# Editing a nanobody against a DUF465 domain-containing protein

The target, a DUF465 domain-containing protein from Rhodobacterales: MLTLDATSGKSTKPVKSSENMTKNDVLRVKLEVLKREHRDLDDAIAALQEKPAPDPLTVRRLKKQKLSLKDRISVLEDQLTPDIIA

The starting binder, a 124-residue nanobody: EVQLVESGGGLVQPGGSLRLSCAASGFVFEVYDMSWVRQAPGKGLEWVAVIEDSGGGTDYVDSVKGRFTISRDNAKKSLYLQMNSLRAEDTAVYYCARNRHSIPRGDLGAIDVRGQGTLVTVSS

Co-folded model of the target and the binder:
Amino acid sequence: MLTLDATSGKSTKPVKSSENMTKNDVLRVKLEVLKREHRDLDDAIAALQEKPAPDPLTVRRLKKQKLSLKDRISVLEDQLTPDIIA
Amino acid sequence: EVQLVESGGGLVQPGGSLRLSCAASGFVFEVYDMSWVRQAPGKGLEWVAVIEDSGGGTDYVDSVKGRFTISRDNAKKSLYLQMNSLRAEDTAVYYCARNRHSIPRGDLGAIDVRGQGTLVTVSS
Repeated sequence: MLTLDATSGKSTKPVKSSENMTKNDVLRVKLEVLKREHRDLDDAIAALQEKPAPDPLTVRRLKKQKLSLKDRISVLEDQLTPDIIA
Repeated sequence: EVQLVESGGGLVQPGGSLRLSCAASGFVFEVYDMSWVRQAPGKGLEWVAVIEDSGGGTDYVDSVKGRFTISRDNAKKSLYLQMNSLRAEDTAVYYCARNRHSIPRGDLGAIDVRGQGTLVTVSS
């Protein structure tokens, strides 16, 4: 049967690669990357808007990119919530 | 679990000041626009103020402009409302609220989460 795989004195079932903890580790890394990109984009938008005559098309484009990041961050956040609910 | 916990309400004299705080948890606070809304006794919900996720843009209902200041601290996951020159008509339960992305400012339909509220009473 399956008893021959056990090492002495420990759990008889190995952890499989599809466990939520492994998936959650990848998602957390992705989330940190996106949060950094959001902060960088915030800083870029703020710097442009401090100029006397900022290009409104450039600011609009960057704000659209920021919104896309916000939506993607929220999606990853929802994927993490069931495993981290406190 | 998304939580918004308000504090700082109380009894204050007309002309006085209060500072409301909101502690946020369970979500990535810094990517959401945030609002304060209030409900006066016997009345419906009223939008009061909104602040952009970065803290750069703010807007207020006309009746509080120049008296109230919304602010946020993304590192502390906190939202604030400084209320000065308080009037009896500001008496209400004040709620911290999270905005859905891309919804116009000042729209109650934008709010997807709010706290339990903190009572502000302005009594002469």

The site is helical and rich in charged side chains, including the target's Lys35, Asp42, Lys66, Lys70, Asp71 and Glu77. Among them, His38, Leu67 and Ile73 offer packing surfaces, and Ser74 offers a hydroxyl. The nanobody meets this site with its three binding loops, CDR1, CDR2 and CDR3. Numbering is sequential along each chain and follows no antibody scheme.

All structures and binding outcomes here are computed, not measured.

## F27Y, Y32R and S54K

In CDR1, Phe27 grazes target Glu77, and Tyr32 hydrogen-bonds to target Ser74 and Glu77. In CDR2, Ser54 lightly touches target Asp42 and Lys66. What is the predicted binding outcome of these edits?

A reduction, with no reliable placement on the target. Adding positive charges near a lysine-rich surface may be costly, as may losing the tyrosine's bonds. The starting design stays.

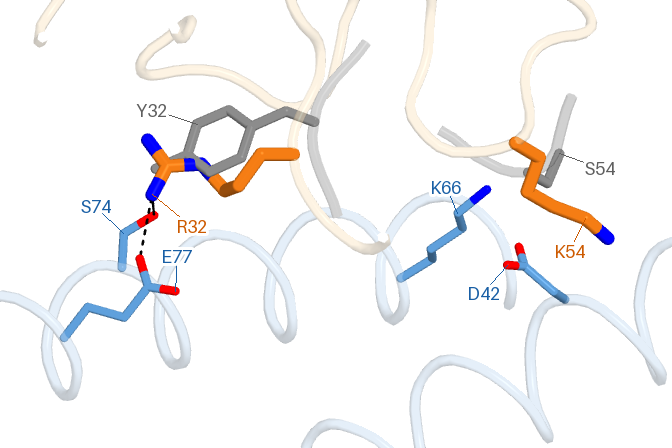
Y32R and S54K near target Asp42, Lys66, Ser74 and Glu77, with old side chains gray, new ones orange and target residues blue. Dashes in these pictures mark polar contacts in a single prediction; the text counts only contacts that most of the models share.

## G26V and F27Y

Gly26 in CDR1 has no lasting target contact, and its neighbor Phe27 only brushes target Glu77. Is this pair of edits likely to hurt the interaction?

Yes, it is predicted to hurt, and the variant finds no convincing pose. The old contacts do not explain why, though valine may restrict a backbone shape that glycine allows.

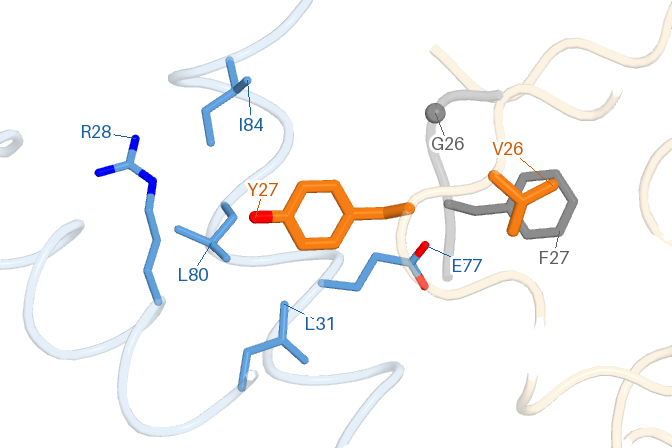
G26V and F27Y laid onto the earlier pose, near target Arg28, Leu31, Glu77, Leu80 and Ile84.

## V31D and H101Y

Val31 in CDR1 rests against target His38 and Ile73. His101 in CDR3 lies against target Lys70 and Asp71 and hydrogen-bonds to Ser74. Do these edits improve recognition of the target?

No, predicted recognition worsens, and the binding mode is uncertain. Aspartate may bury a charge at a packing position, or tyrosine may be too long to keep histidine's bond.

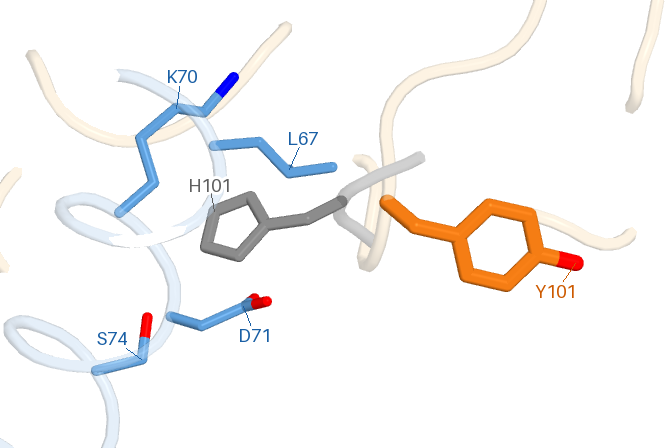
H101Y laid onto the earlier pose, near target Leu67, Lys70, Asp71 and Ser74.

## G26D, Y32P and S54T

Binder Gly26 has no steady partner, Tyr32 bonds to target Ser74 and Glu77, and Ser54 skims target Asp42 and Lys66. Would replacing them help or hurt?

Hurt, according to the prediction, which gives no dependable complex. Proline removes the tyrosine's hydroxyl and constrains the backbone, a plausible cause, although the other edits may contribute.

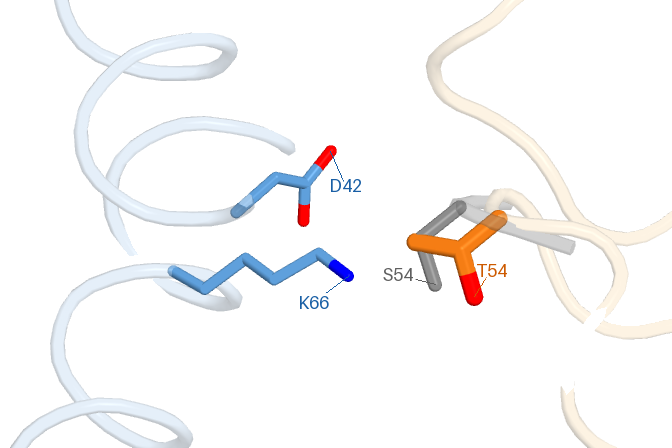
S54T beside target Asp42 and Lys66.

## Y32F and S102T

These edits remove the hydroxyl from binder Tyr32, the partner of target Ser74 and Glu77, and add a methyl to CDR3's Ser102, which sits against target Leu67. Would you expect the hold to loosen?

Yes, the modelled hold loosens, leaving no clear pose. The ring alone may be insufficient at position 32, or threonine may crowd target Leu67.

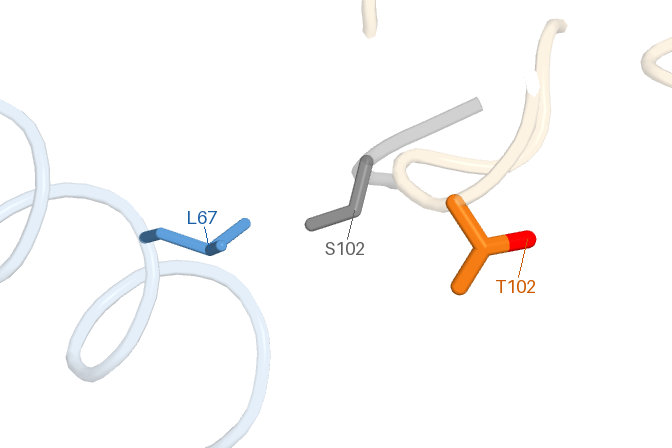
S102T laid onto the earlier pose, beside target Leu67.

## D53E and S54G

Asp53 in CDR2 forms salt bridges with target Lys66 and Lys70 and a hydrogen bond with His38, despite lying near the target's like-charged Asp42. Binder Ser54 grazes target Asp42 and Lys66. Is it true that these edits leave binding unaffected?

No, predicted binding drops, and the placement is unresolved. Glutamate keeps the charge, so its extra reach may be the trouble, or glycine may make the loop too flexible.

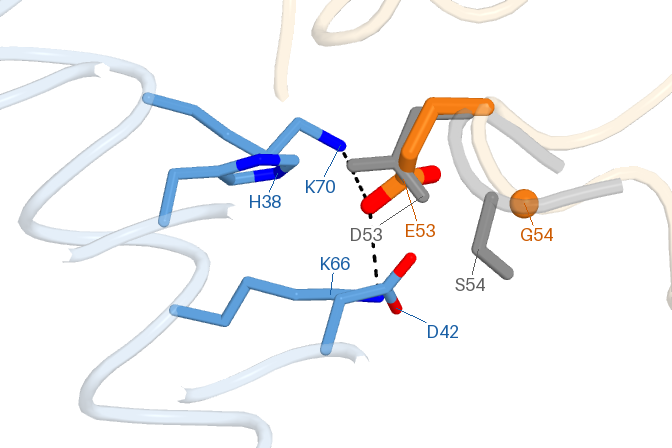
D53E and S54G among target His38, Asp42, Lys66 and Lys70.

## E30I and T58P

Glu30 in CDR1 lightly touches target Lys35 and His38, while Thr58 in CDR2 makes no steady contact. What do these edits do to binding?

They reduce it in the prediction, and no trustworthy pose emerges. Isoleucine may forfeit an attraction to target Lys35, and proline may distort CDR2. The starting design remains the best design so far.

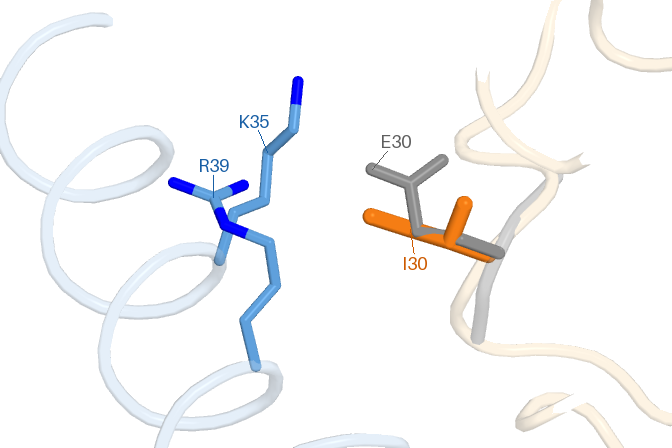
E30I laid onto the earlier pose, near target Lys35 and Arg39.

## V31I and S102G

Binder Val31, against target His38 and Ile73, grows by a carbon. Binder Ser102, against target Leu67, loses its side chain. Is this likely to hurt the interaction?

No, it is predicted to help, and both edits are carried forward. Ile31 keeps valine's partners and adds packing and a backbone hydrogen bond with target Lys70. Gly102 only skims target Leu67, and binder Glu30 gains a salt bridge to target Lys35. Fuller packing at position 31 is a plausible reason, but neither edit is tested alone.

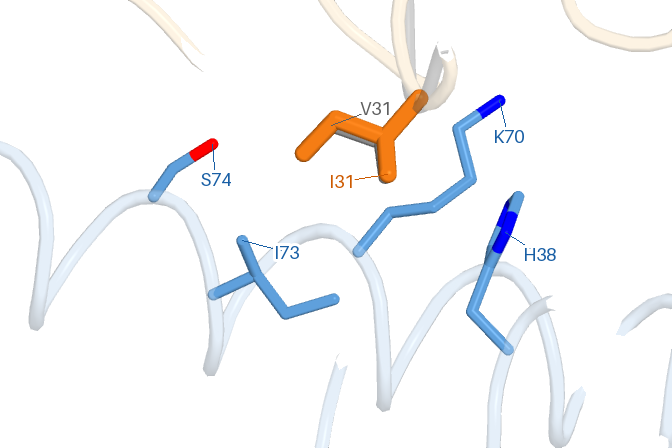
V31I among target His38, Lys70, Ile73 and Ser74.

## Y32E and G102A

In the best design so far, Tyr32 still bonds to target Ser74 and Glu77, and Gly102 brushes target Leu67. Do glutamate and alanine confer better recognition?

No, predicted recognition is far worse, with no settled pose. Glutamate would bring a negative charge near target Glu77, which probably repels it. Alanine may also limit how CDR3 bends.

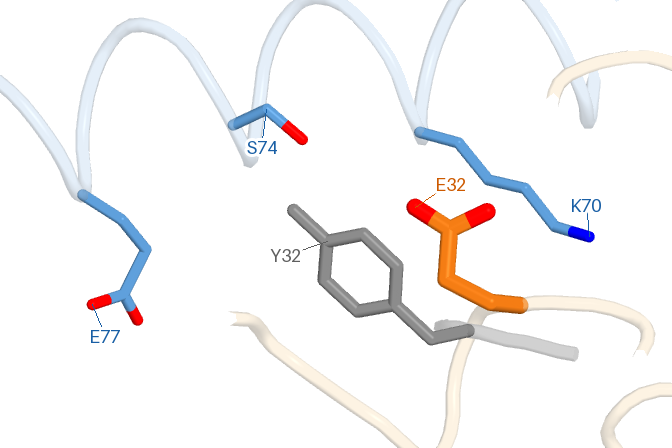
Y32E near target Lys70, Ser74 and Glu77.

## F27T, I31A and S54T

Binder Ile31 nestles against target His38, Lys70 and Ile73. Binder Phe27 only grazes target Glu77 and Ile85, as Ser54 does target Asp42. Would these edits help or hurt?

They are predicted to hurt badly, and the variant cannot be placed reliably. Alanine is probably too short to fill isoleucine's space, though the threonines may share the blame.

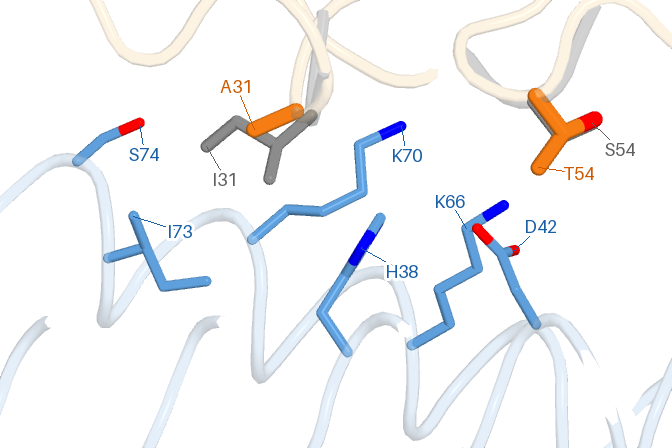
I31A and S54T laid onto the earlier pose, near target His38, Asp42, Lys66, Lys70 and Ile73.

## F27I and V28I

Binder Phe27 brushes target Glu77 and Ile85. Next in CDR1, Val28 lies against target Leu31, Lys35, Ile73 and Glu77, with a backbone hydrogen bond to Glu77. Would you expect isoleucines here to loosen the hold?

No, the modelled hold tightens, making this the best design so far. Ile27 grazes target Glu77, and Ile28 keeps valine's contacts except target Ile73. Binder His101 gains a hydrogen bond to the backbone of target Lys70 but leaves Leu67. The binder also loses Glu30's salt bridge and Ile31's packing against target Lys70. These mixed changes do not clearly explain the gain.

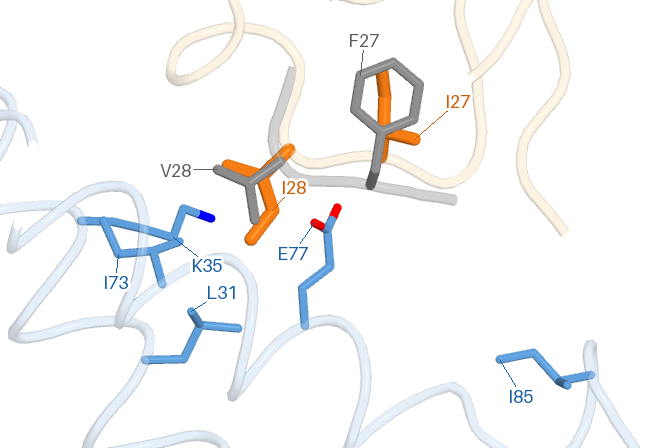
F27I and V28I near target Leu31, Lys35, Ile73, Glu77 and Ile85.

## I28V, Y32L and S54I

Binder Ile28 rests on target Leu31, Lys35 and Glu77. Binder Tyr32 bonds to target Ser74 and Glu77, and Ser54 skims target Asp42 and Lys66. Would these edits leave binding unaffected?

No, predicted binding drops sharply, without a credible pose. Valine at position 28 is tolerated in earlier designs, so suspicion falls mainly on the greasy side chains placed beside polar partners at 32 and 54.

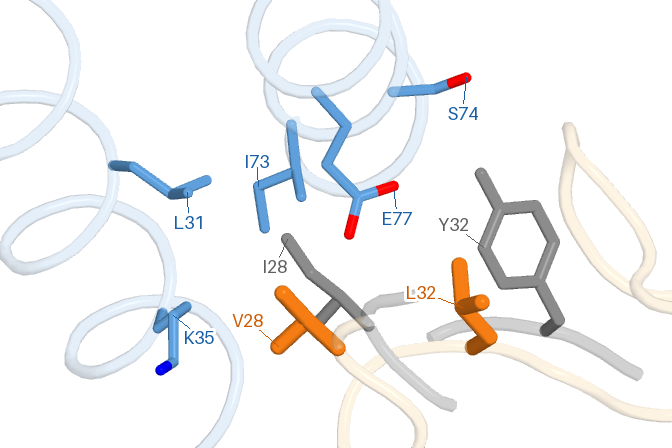
I28V and Y32L near target Leu31, Lys35, Ile73, Ser74 and Glu77.

## I27H and S54R

Binder Ile27 makes only glancing contact with target Glu77, as does Ser54 with target Asp42 and Lys66. What is the binding outcome of histidine and arginine here?

A large predicted reduction. His27 still just reaches target Glu77, and Arg54 lies against target Asp42 in a salt bridge, but binder Asp53 loses its hydrogen bond to target His38. Accommodating arginine may disturb CDR2 more than the new bridge repays.

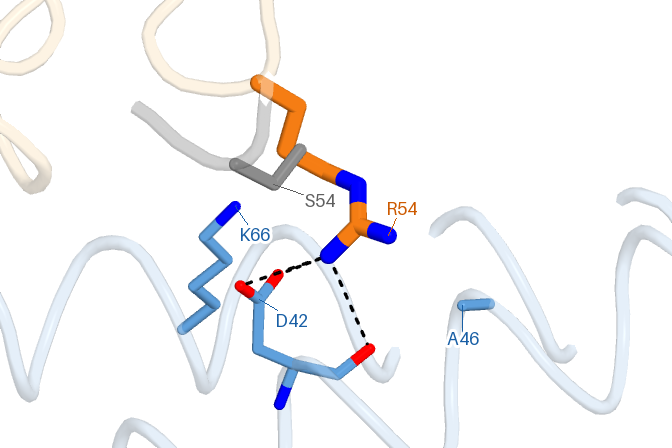
S54R beside target Asp42, Ala46 and Lys66.

## I27F, D33T and G55S

In CDR1, Ile27 grazes target Glu77, and Asp33 forms a salt bridge with target Lys70. Gly55 in CDR2 has no steady contact. Are these edits likely to hurt the interaction?

No, they are predicted to help, and all are carried forward. Ser55 hydrogen-bonds to target Asp42 and Lys66, makes backbone hydrogen bonds to Asp42 and Gln49, and settles against Ile45 and Ala46. Binder Phe27 and Thr33 only brush target Glu77 and Lys70, respectively.

Elsewhere in the binder, Asp53 now presses against target Asp42 and Lys66, and Ile31 regains target Lys70. Tyr32 loses its bond to target Glu77, while His101 loses its bond to target Lys70's backbone and its packing against Asp71. The network around Ser55 probably outweighs these losses and the missing salt bridge, though no variant isolates it.

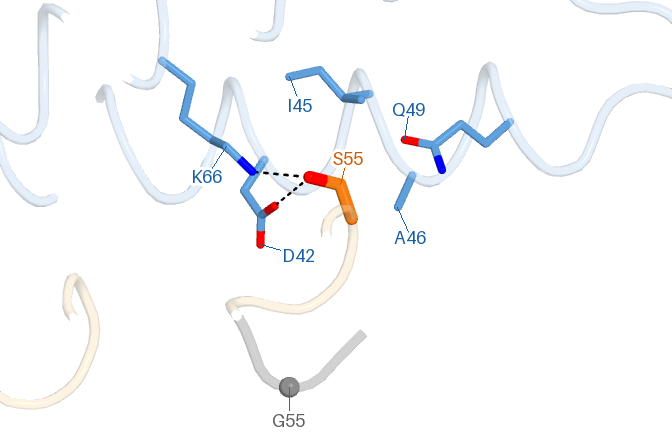
G55S, with the old binder laid onto the new pose, among target Asp42, Ile45, Ala46, Gln49 and Lys66.

## I31F and S54F

Binder Ile31 fits against target His38, Lys70 and Ile73, and binder Ser54 now makes a backbone hydrogen bond to target Asp42. Do phenylalanines improve recognition?

No, computed recognition worsens greatly, and no pose is reliable. Either ring may be too bulky for the space between its loop and the target.

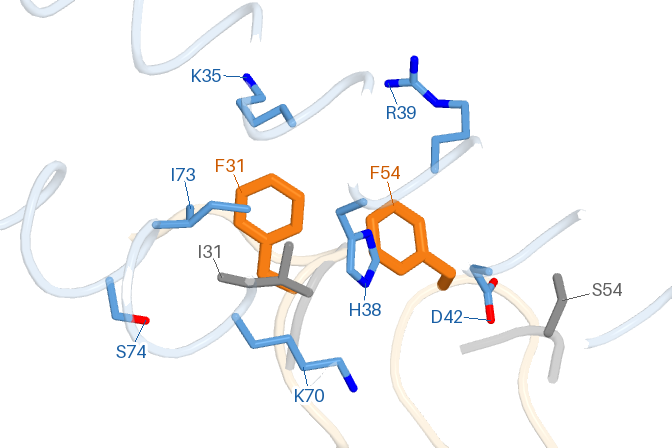
I31F and S54F laid onto the earlier pose, near target His38, Asp42, Lys70 and Ile73.

## S54Y, S55T and G56N

In CDR2, Ser54 bonds to target Asp42, Ser55 engages target Asp42, Ile45, Ala46, Gln49 and Lys66, and Gly56 brushes target Lys66. Would enlarging all three help or hurt?

Hurt, by a wide predicted margin. Tyr54 lies against target Asp42, Lys63 and Lys66 and hydrogen-bonds to Lys63, but Thr55 merely grazes target Ala46, and Asn56 skims target Ala46 and Gln49. Binder Asp53 shifts its packing from target Asp42 to Lys70, which binder Ile31 no longer rests against. The added bulk seems to dismantle the network at position 55.

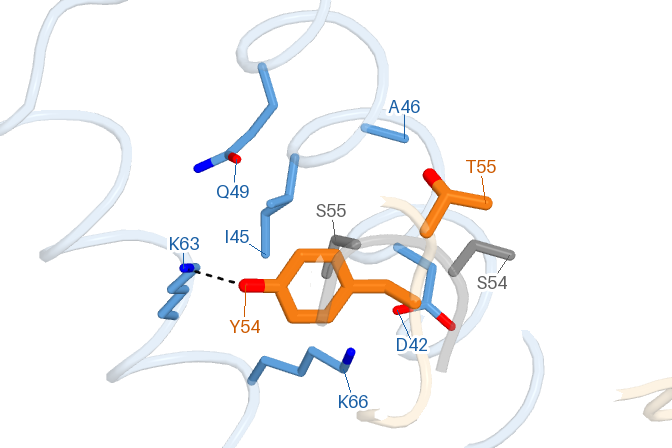
S54Y and S55T among target Asp42, Ile45, Ala46, Gln49, Lys63 and Lys66.

## E30R and Y32T

Binder Glu30 lightly touches target Lys35, His38 and Arg39, while binder Tyr32 hydrogen-bonds to target Ser74. Would you expect these edits to loosen the hold?

Yes, the predicted hold is much looser, with no clear placement. Arginine may be repelled by target Lys35 and Arg39, and threonine's hydroxyl probably cannot reach as far as tyrosine's.

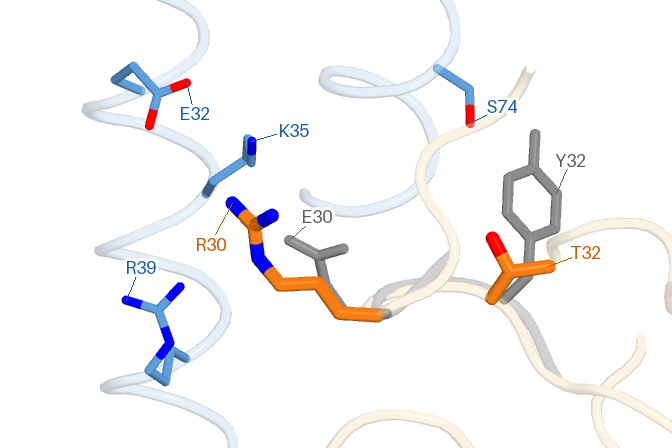
E30R and Y32T laid onto the earlier pose, near target Glu32, Lys35, Arg39 and Ser74.

## V28I, V31I, D33T, G55S and S102G together

The best design overall: EVQLVESGGGLVQPGGSLRLSCAASGFIFEIYTMSWVRQAPGKGLEWVAVIEDSSGGTDYVDSVKGRFTISRDNAKKSLYLQMNSLRAEDTAVYYCARNRHGIPRGDLGAIDVRGQGTLVTVSS

It carries these five edits, with position 27 back at phenylalanine. Its predicted binding is far better than the starting design's, and the modelled interface is moderately confident.

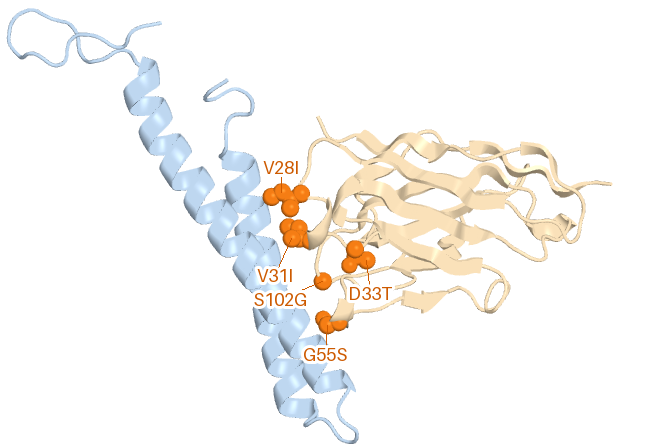
The whole final complex, with the target pale blue, the binder pale orange and side chains that differ from the start as orange spheres.

## What this target wants from a binder

In CDR1, the predictions favor medium-sized, branched hydrophobic side chains: Ile28 against target Leu31, Lys35 and Glu77, and Ile31 against target His38, Lys70 and Ile73. They also favor keeping binder Tyr32 and His101 as hydrogen-bond partners for target Ser74, with glycine tolerated at binder position 102.

In CDR2, they favor short polar side chains. Asp53 pairs with target His38, Lys66 and Lys70, Ser54 bonds through its backbone to target Asp42, and Ser55 extends the interface to target Ile45, Ala46 and Gln49. In that setting, the salt bridge from binder position 33 appears dispensable.

The predictions disfavor variants that replace binder Tyr32 or Ser54, lengthen Asp53, remove Glu30's negative charge, or put an acidic, tiny or aromatic side chain at position 31. Each of these changes comes with other edits, so the individual cautions are inferences. Together they suggest that a close fit matters more here than an extra contact won with a bulky side chain.